Client: The target is a DUF3219 domain-containing protein from Bacillales.

Target sequence: MVSKIILNDRVIQLRSYEEEKVNGFYKVSVIFDVTSKDYHDIATLLYNGTFDVKIPEKELMFRGTIYNYFTSITNLYEENQVGQYTLTLVEEKD

Starting minibinder sequence: SMLEEFVAFLREQKELLDRYEVDEVARRLRAFKDSPEVRSHLGEEAVRQTVSKIRDIIEDLKNASDNVIFHAKGALHQLIVFFENQAKDARQ

Predicted complex (target, then binder):
């Protein structure tokens, strides 16, 4: 199982990794935890919408755009909380 | 398209939150989640998720702080991305 993904140089440890190809392009779905400490940085990163995606364990690298993402319902703005992001990325055509 | 109108509406709410117009955002979000347009243009599961997320945002905004506002904008962004991609898929 793939254990990490790198978005624009940010290393993210994964709970889950799924990969498929749709019309010749990668579609990657991941699940990872976000803590109250990391919440602002992760949210700011995801606002970029598009990333240099690297998955070292598969020697895979592509420019990817967020197709969809969700967070668990937690108060990450309060201290000592842990939430979960489900993130789907699709490879850009250009 | 209706999905593009949803996106525009949600972007306006993020702008209003930047100006601390919390009560106005709560009012507008309440009307949005109850609108027939949302219920008629989304699949059953998407309607449930959208309504649930909007309801949570409204509840959080009752005691808004800077951190709560930042989180609310993040939740709105999640919906914007979802609707943008639904709209893109519909156009091909």
């Amino acid at each position: 199982m793939v254990s990490k993904i790198i978005l624009n140089d940010r290393v993210i440890q994964l709970r889950s990794y799924e990969e498929e190809k749709v019309n010749g392009f990668y579609k990657v779905s991941v699940i990872f935890d976000v803590t109250s400490k990391d919440y602002h940085d992760i949210a700011t990163l995801l606002y970029n919408g598009t990333f240099d995606v690297k998955i070292p364990e598969k020697e895979l690298m592509f420019r990817g755009t967020i197709y969809n993402y969700f967070t668990s319902i937690t108060n990450l703005y309060e201290e000592n909380q842990v939430g979960q992001y489900t993130l789907t990325l699709v490879e850009e055509k250009d | 398209s209706m999905l593009e109108e949803f996106v525009a509406f949600l972007r306006e709410q993020k702008e209003l939150l930047d100006r601390y117009e919390v009560d106005e955002v709560a009012r507008r979000l309440r009307a949005f989640k109850d609108s027939p347009e949302v219920r008629s243009h989304l699949g059953e599961e998407a309607v449930r998720q959208t309504v649930s997320k909007i309801r949570d945002i409204i509840e959080d905004l009752k005691n808004a702080s800077d951190n709560v506002i930042f989180h609310a904008k993040g939740a709105l962004h999640q919906l914007i991305v979802f609707f943008e991609n639904q709209a893109k898929d519909a156009r091909q």

Consultant: Every structure I describe, and every effect on binding, is a computational estimate rather than a measurement.

Client: The first step is Ser52Leu/Lys53Arg, in the binder's fourth helix. The starting design has no reliable modelled pose, so neither old residue has contacts to cite. Would the binder be expected to bind better or worse afterwards?

Consultant: Better, and this variant becomes the current lead. Binder Arg53 rests against target Phe70, while Leu52 finds no steady partner. Arginine's flat, charged end may suit the aromatic ring, but this step cannot divide the credit between the mutations.

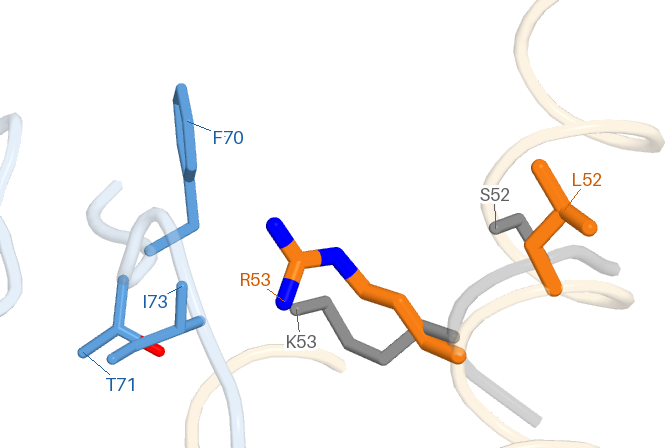
Ser52Leu/Lys53Arg, with old side chains in gray, new ones in orange, and target Phe70, Thr71 and Ile73 in blue. These views use one predicted model apiece and draw its polar contacts as dashes; the text goes by what most predictions agree on, which may be fewer bonds.

Client: Arg53Val/Phe70Leu replaces that arginine and the binder's own Phe70, which lies in helix 5 against target Tyr39, His40 and Ala43. Is this variant predicted to bind more tightly than the current lead?

Consultant: No, far less tightly, and no dependable pose remains. Both replacements are smaller and may leave gaps against the target, though either could account for the loss.

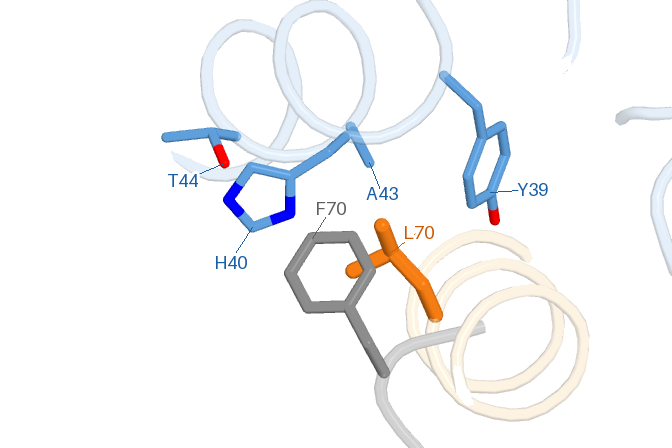
Binder Phe70Leu beside target Tyr39, His40, Ala43 and Thr44.

Client: Binder His71, in helix 5, touches target Tyr39, Leu76 and Tyr77 and hydrogen bonds to the Leu76 backbone. Can you tell me whether His71Leu is expected to bind less or more avidly than the current lead?

Consultant: Much less avidly, with no clear placement on the target. Leucine offers neither a flat ring nor a side-chain hydrogen bond, and this site probably favors one or both.

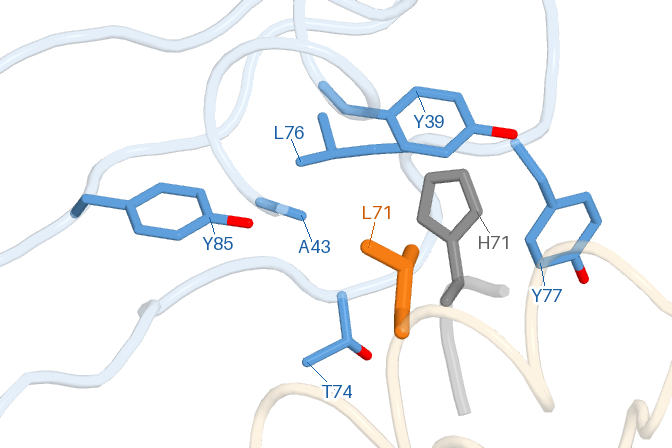
His71Leu among target residues including Tyr39, Leu76 and Tyr77.

Client: On the same helix, binder Gln78 lies against target Tyr69 and Phe70 and hydrogen bonds to the backbone of target Thr71. Would predicted binding be better or worse after Gln78Leu?

Consultant: Worse, apparently, and the pose becomes uncertain. Leucine has similar bulk but no amide, so it may leave a polar group on the target's strand without a partner.

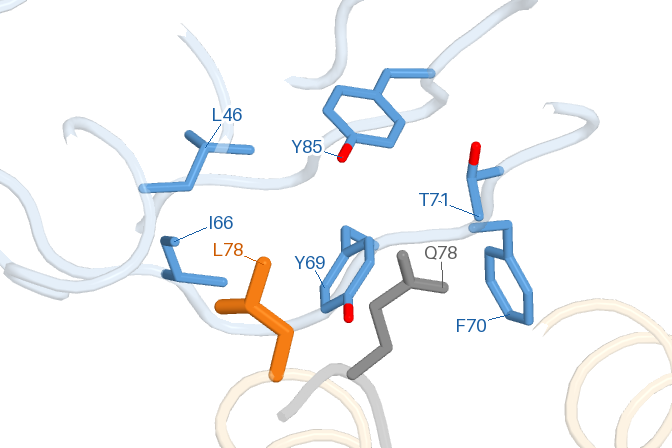
Gln78Leu with nearby target residues, including Tyr69, Phe70 and Thr71.

Client: Next is Glu4Asp/Asn67Pro. Binder Glu4, in helix 1, has no regular target contact, while Asn67, in helix 5, touches target Tyr77 and hydrogen bonds to its backbone. Is the modelled binding tighter than the current lead's?

Consultant: No, far weaker, and the new contacts cannot be assigned. I suspect the proline, which removes the amide and constrains the backbone at the interface, but its effect is not separated from Glu4Asp.

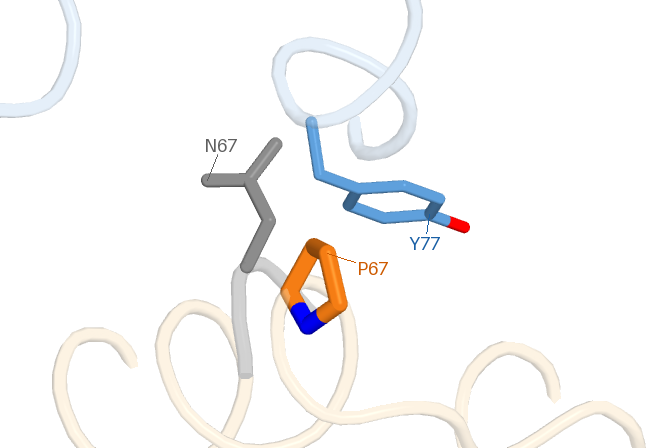
Asn67Pro next to target Tyr77.

Client: Binder Asp60, in helix 4, touches and hydrogen bonds to target Tyr77. Binder Asn85, in helix 5, meets target Tyr67 and bonds to its backbone. Should we expect Asp60Trp/Asn85Trp to bind less or more avidly?

Consultant: Far less avidly, without a convincing pose. Two compact polar groups give way to very large rings, so lost hydrogen bonds or crowding at either site could be responsible.

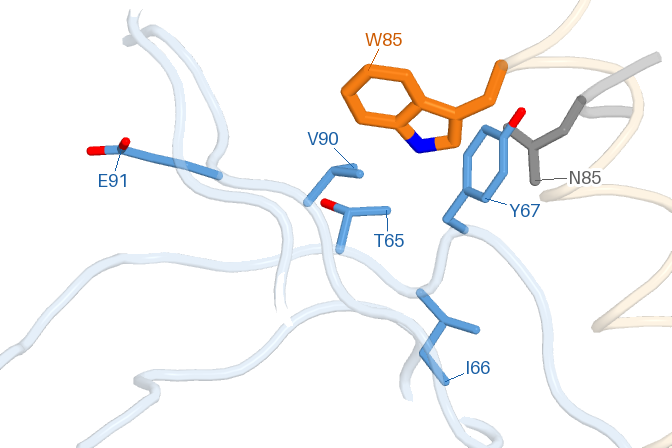
Asn85Trp near target Thr65, Ile66, Tyr67, Val90 and Glu91.

Client: The current lead is still Ser52Leu/Lys53Arg, then. In its fourth helix, Arg53 contacts target Phe70 and Asp56 contacts target Thr74. Would predicted binding be better or worse after Arg53Leu/Asp56Lys?

Consultant: Much better, and both mutations enter the current lead. Leu53 has no lasting contact, but Lys56 lies along target Ile73 and hydrogen bonds to target Asn75 and Tyr77. The backbones of binder Gly74 and Gln78 also gain hydrogen bonds to target Tyr69. Lysine seems to fit this target loop, offering a hydrocarbon stem and a far-reaching amino group, although this step alone isolates neither mutation.

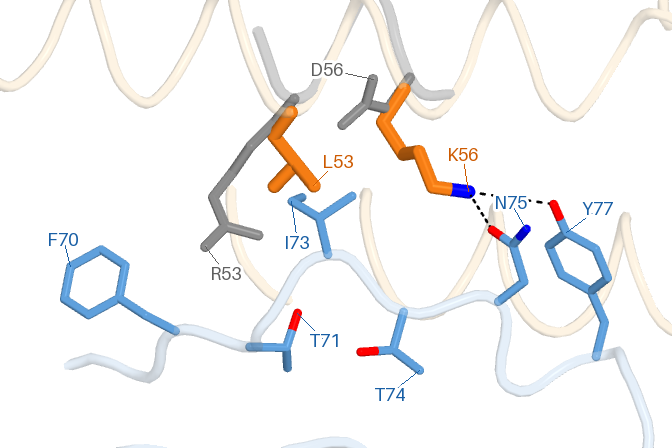
Arg53Leu/Asp56Lys facing target Phe70, Thr71, Ile73, Thr74, Asn75 and Tyr77.

Client: Binder Val68, in helix 5, also sits against target Tyr77. Is the Val68Glu variant predicted to bind more tightly than the current lead?

Consultant: No, much less tightly, and its position on the target is unresolved. A negative charge is probably a poor substitute for a small nonpolar group beside that ring.

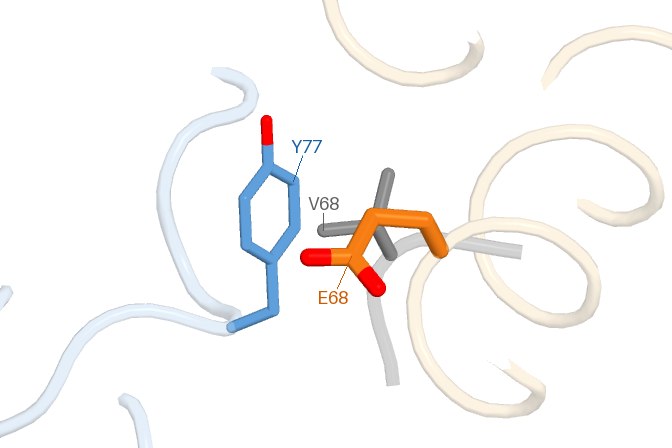
Val68Glu alongside target Tyr77.

Client: Binder Lys14, in helix 1, just grazes target Tyr47, and Asp89, in helix 5, hydrogen bonds to target Tyr67. Would you expect Lys14Ile/Asp89Ser to bind less or more avidly?

Consultant: Less avidly. Neither new residue keeps a consistent target contact. Serine may be too short to reach the tyrosine, though the change at position 14 could also contribute.

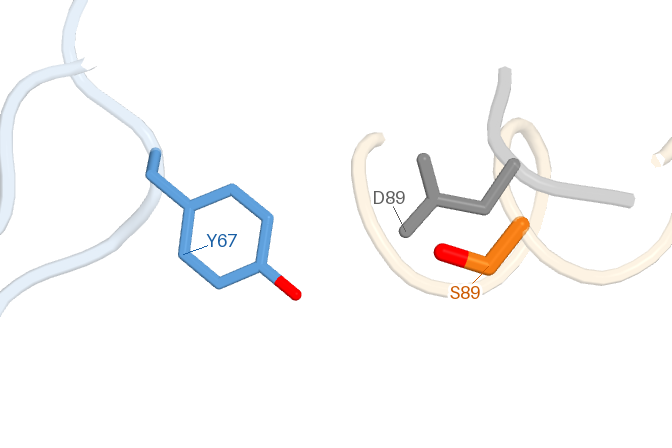
Asp89Ser and target Tyr67.

Client: Phe70Leu/Gly74Lys alters helix 5, where binder Phe70 meets target Tyr39, His40 and Ala43, and the Gly74 backbone bonds to target Tyr69. Is the binding prediction better or worse?

Consultant: Far worse, with no trustworthy pose. Lysine may not fit where glycine lets the helix approach closely. However, Phe70Leu also appears in an earlier unfavorable pair and might explain the loss itself.

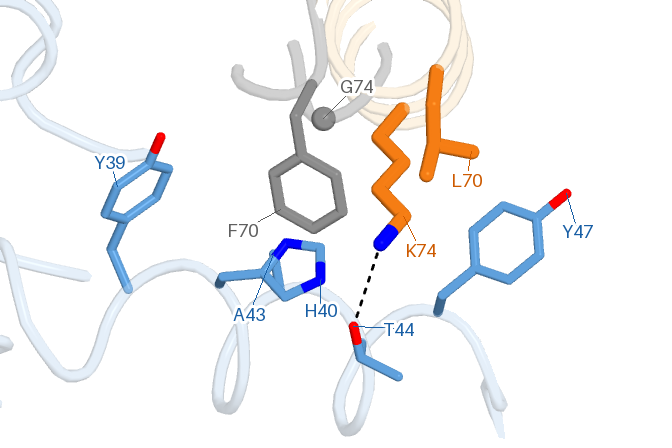
Binder Phe70Leu/Gly74Lys opposite target Tyr39, His40, Ala43, Thr44 and Tyr47.

Client: Phe70Asn/His77Leu changes that same phenylalanine along with binder His77, which touches target Tyr47 and Tyr69 from helix 5 and hydrogen bonds to the latter. Is computed binding tighter than for the current lead?

Consultant: No, much weaker, and the complex is too uncertain to read. Both mutations remove rings that meet target aromatics, and leucine also forfeits the hydrogen bond. Any of these losses could matter.

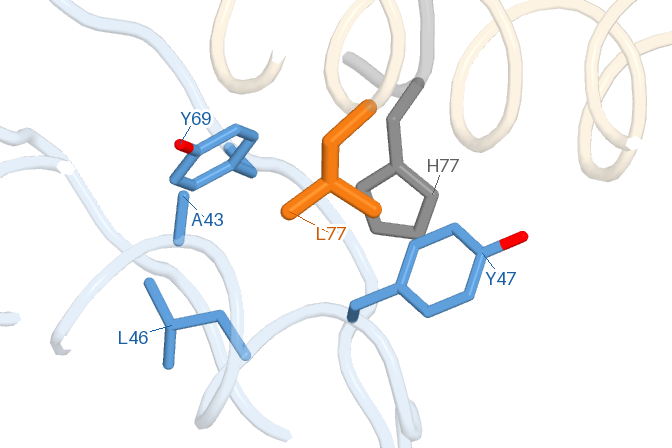
His77Leu with target Ala43, Leu46, Tyr47 and Tyr69.

Client: Phe70Met/Gln78Arg again replaces the binder ring beside target Tyr39. Binder Gln78 now touches target Tyr69 and Phe70 and hydrogen bonds to Thr71, besides its backbone bond to Tyr69. Is the variant predicted to bind less or more avidly?

Consultant: Far less avidly, and no definite arrangement emerges. Methionine is hydrophobic but lacks a flat face, while arginine may be too long for glutamine's place. Their separate effects are unknown.

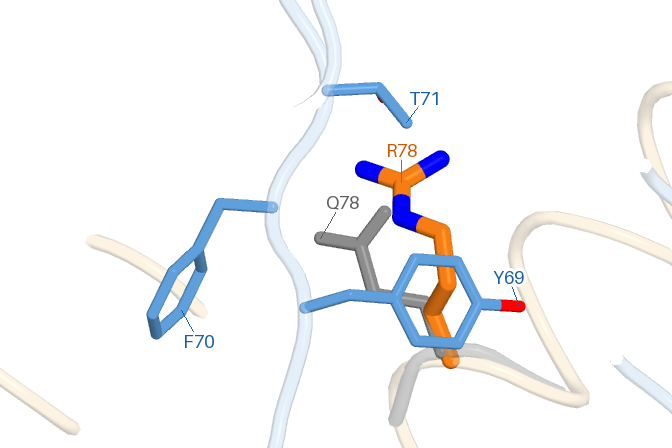
Gln78Arg near target Tyr69, Phe70 and Thr71, with the variant laid onto the earlier design's pose.

Client: Binder Lys56 engages target Ile73, Asn75 and Tyr77, while Phe82, in helix 5, only brushes target Asn68. Would modelled binding be better or worse after Lys56Arg/Phe82Trp?

Consultant: Much worse. Arg56 scarcely reaches target Ile73 and makes neither of lysine's hydrogen bonds, and Trp82 has no stable contact. Binder Gln78 also loses its backbone bond to target Tyr69. Positive charge alone seems insufficient at position 56, though the tryptophan may share the blame.

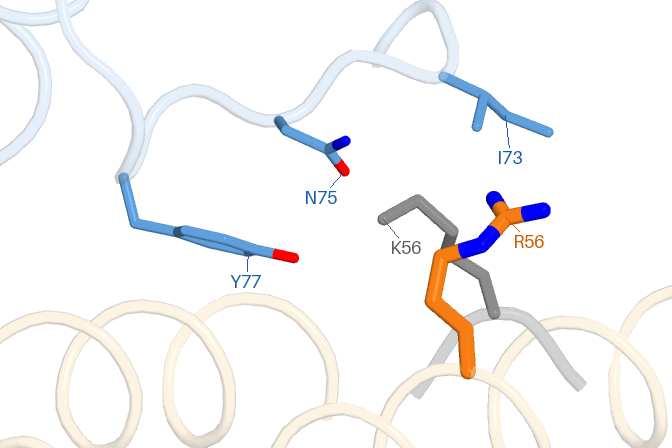
Lys56Arg beside target Ile73, Asn75 and Tyr77.

Client: In helix 5, binder Val81 rests on target Ile66, and Asn85 touches target Tyr67 and bonds to its backbone. Is Val81Tyr/Asn85Phe expected to bind more tightly than the current lead?

Consultant: No, far less tightly, leaving no credible pose. The rings may crowd the target strand, and phenylalanine cannot supply asparagine's hydrogen bond. Both variants with an aromatic residue at 85 fare badly, but each carries another mutation.

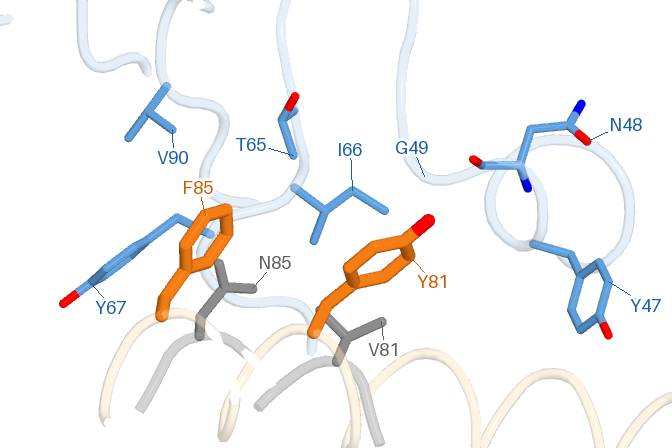
Val81Tyr/Asn85Phe among target residues including Tyr47, Ile66 and Tyr67.

Client: Binder His71 now touches target Tyr39, Leu76 and Tyr77, bonding to the backbones of the latter two, and Gln78 still spans target Tyr69 to Thr71. Can you tell me whether His71Trp/Gln78Gly is predicted to bind less or more avidly?

Consultant: Much less avidly, with no reliable contacts to describe. Tryptophan may be too bulky, while glycine removes the side chain and can loosen a helix. The earlier single leucine mutations also suggest that both positions are sensitive.

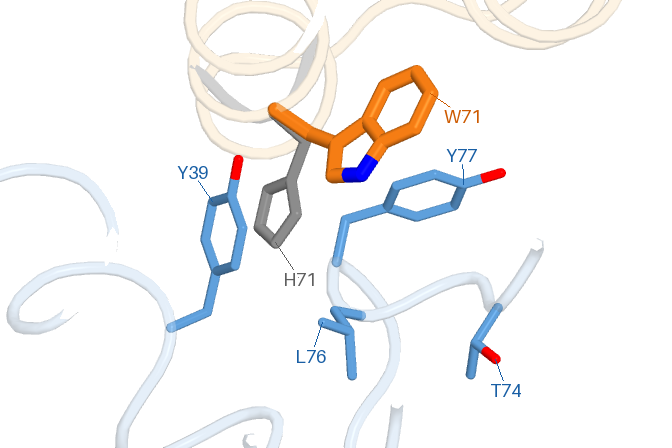
His71Trp near target Tyr39, Thr74, Leu76 and Tyr77, with the variant superimposed on the earlier design's pose.

Client: Binder Leu53, in helix 4, has no steady partner on the target. Would predicted binding be better or worse after Leu53Arg?

Consultant: Much better, making this the current lead. Arg53 lies against target Phe70 and Ile73 and hydrogen bonds to the Thr71 backbone, and binder Leu52 now meets Ile73 too. These gains apparently outweigh the loss of the backbone bonds from binder Gly74 and Gln78 to target Tyr69. This design differs from the first step's only by Asp56Lys, so the earlier paired gain can be credited to the lysine.

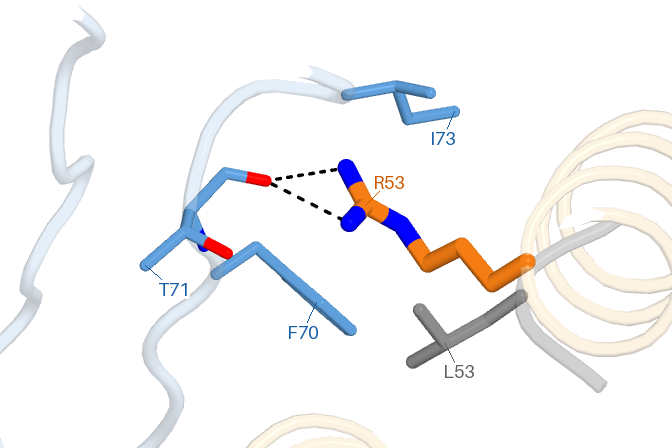
Leu53Arg facing target Phe70, Thr71 and Ile73.

Client: Which design comes out best overall?

Consultant: The one carrying Ser52Leu/Lys53Arg/Asp56Lys, which is predicted to bind far better than the start and has a confidently modelled interface.

Its sequence is: SMLEEFVAFLREQKELLDRYEVDEVARRLRAFKDSPEVRSHLGEEAVRQTVLRIRKIIEDLKNASDNVIFHAKGALHQLIVFFENQAKDARQ

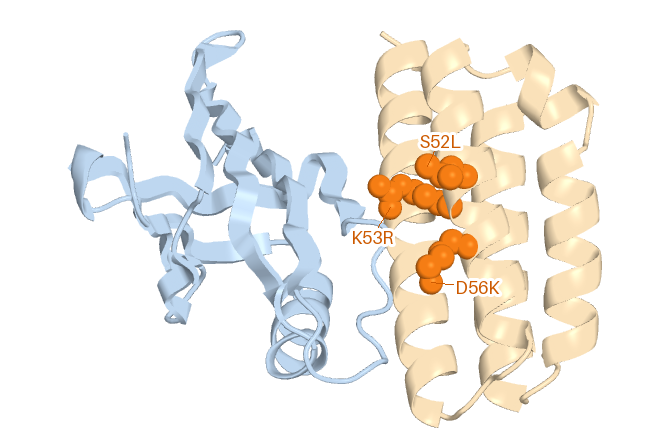
The whole final complex, with the target pale blue, the binder pale orange, and the Ser52Leu/Lys53Arg/Asp56Lys side chains as orange spheres.

Client: What does this target want from a binder?

Consultant: The predictions favor side chains that both cover its tyrosine-rich surface and hydrogen bond to it. On binder helix 4, that means arginine at 53 for target Phe70, Thr71 and Ile73, and lysine at 56 for target Ile73, Asn75 and Tyr77. On helix 5, it means histidine at 71 among target Tyr39, Leu76 and Tyr77, glutamine at 78 for the Thr71 backbone, and a small nonpolar valine at 68 against Tyr77.

Other preferences rest on contacts and paired mutations, so they are less certain. They include leucine at binder position 52, phenylalanine at 70 and 82, tiny glycine at 74, and hydrogen bonding from binder Asp60, Asn67, His77, Asn85 and Asp89. The predictions argue against swapping polar contacts for hydrophobic ones, putting a negative charge at 68, adding bulky rings along helix 5, or treating lysine and arginine as interchangeable.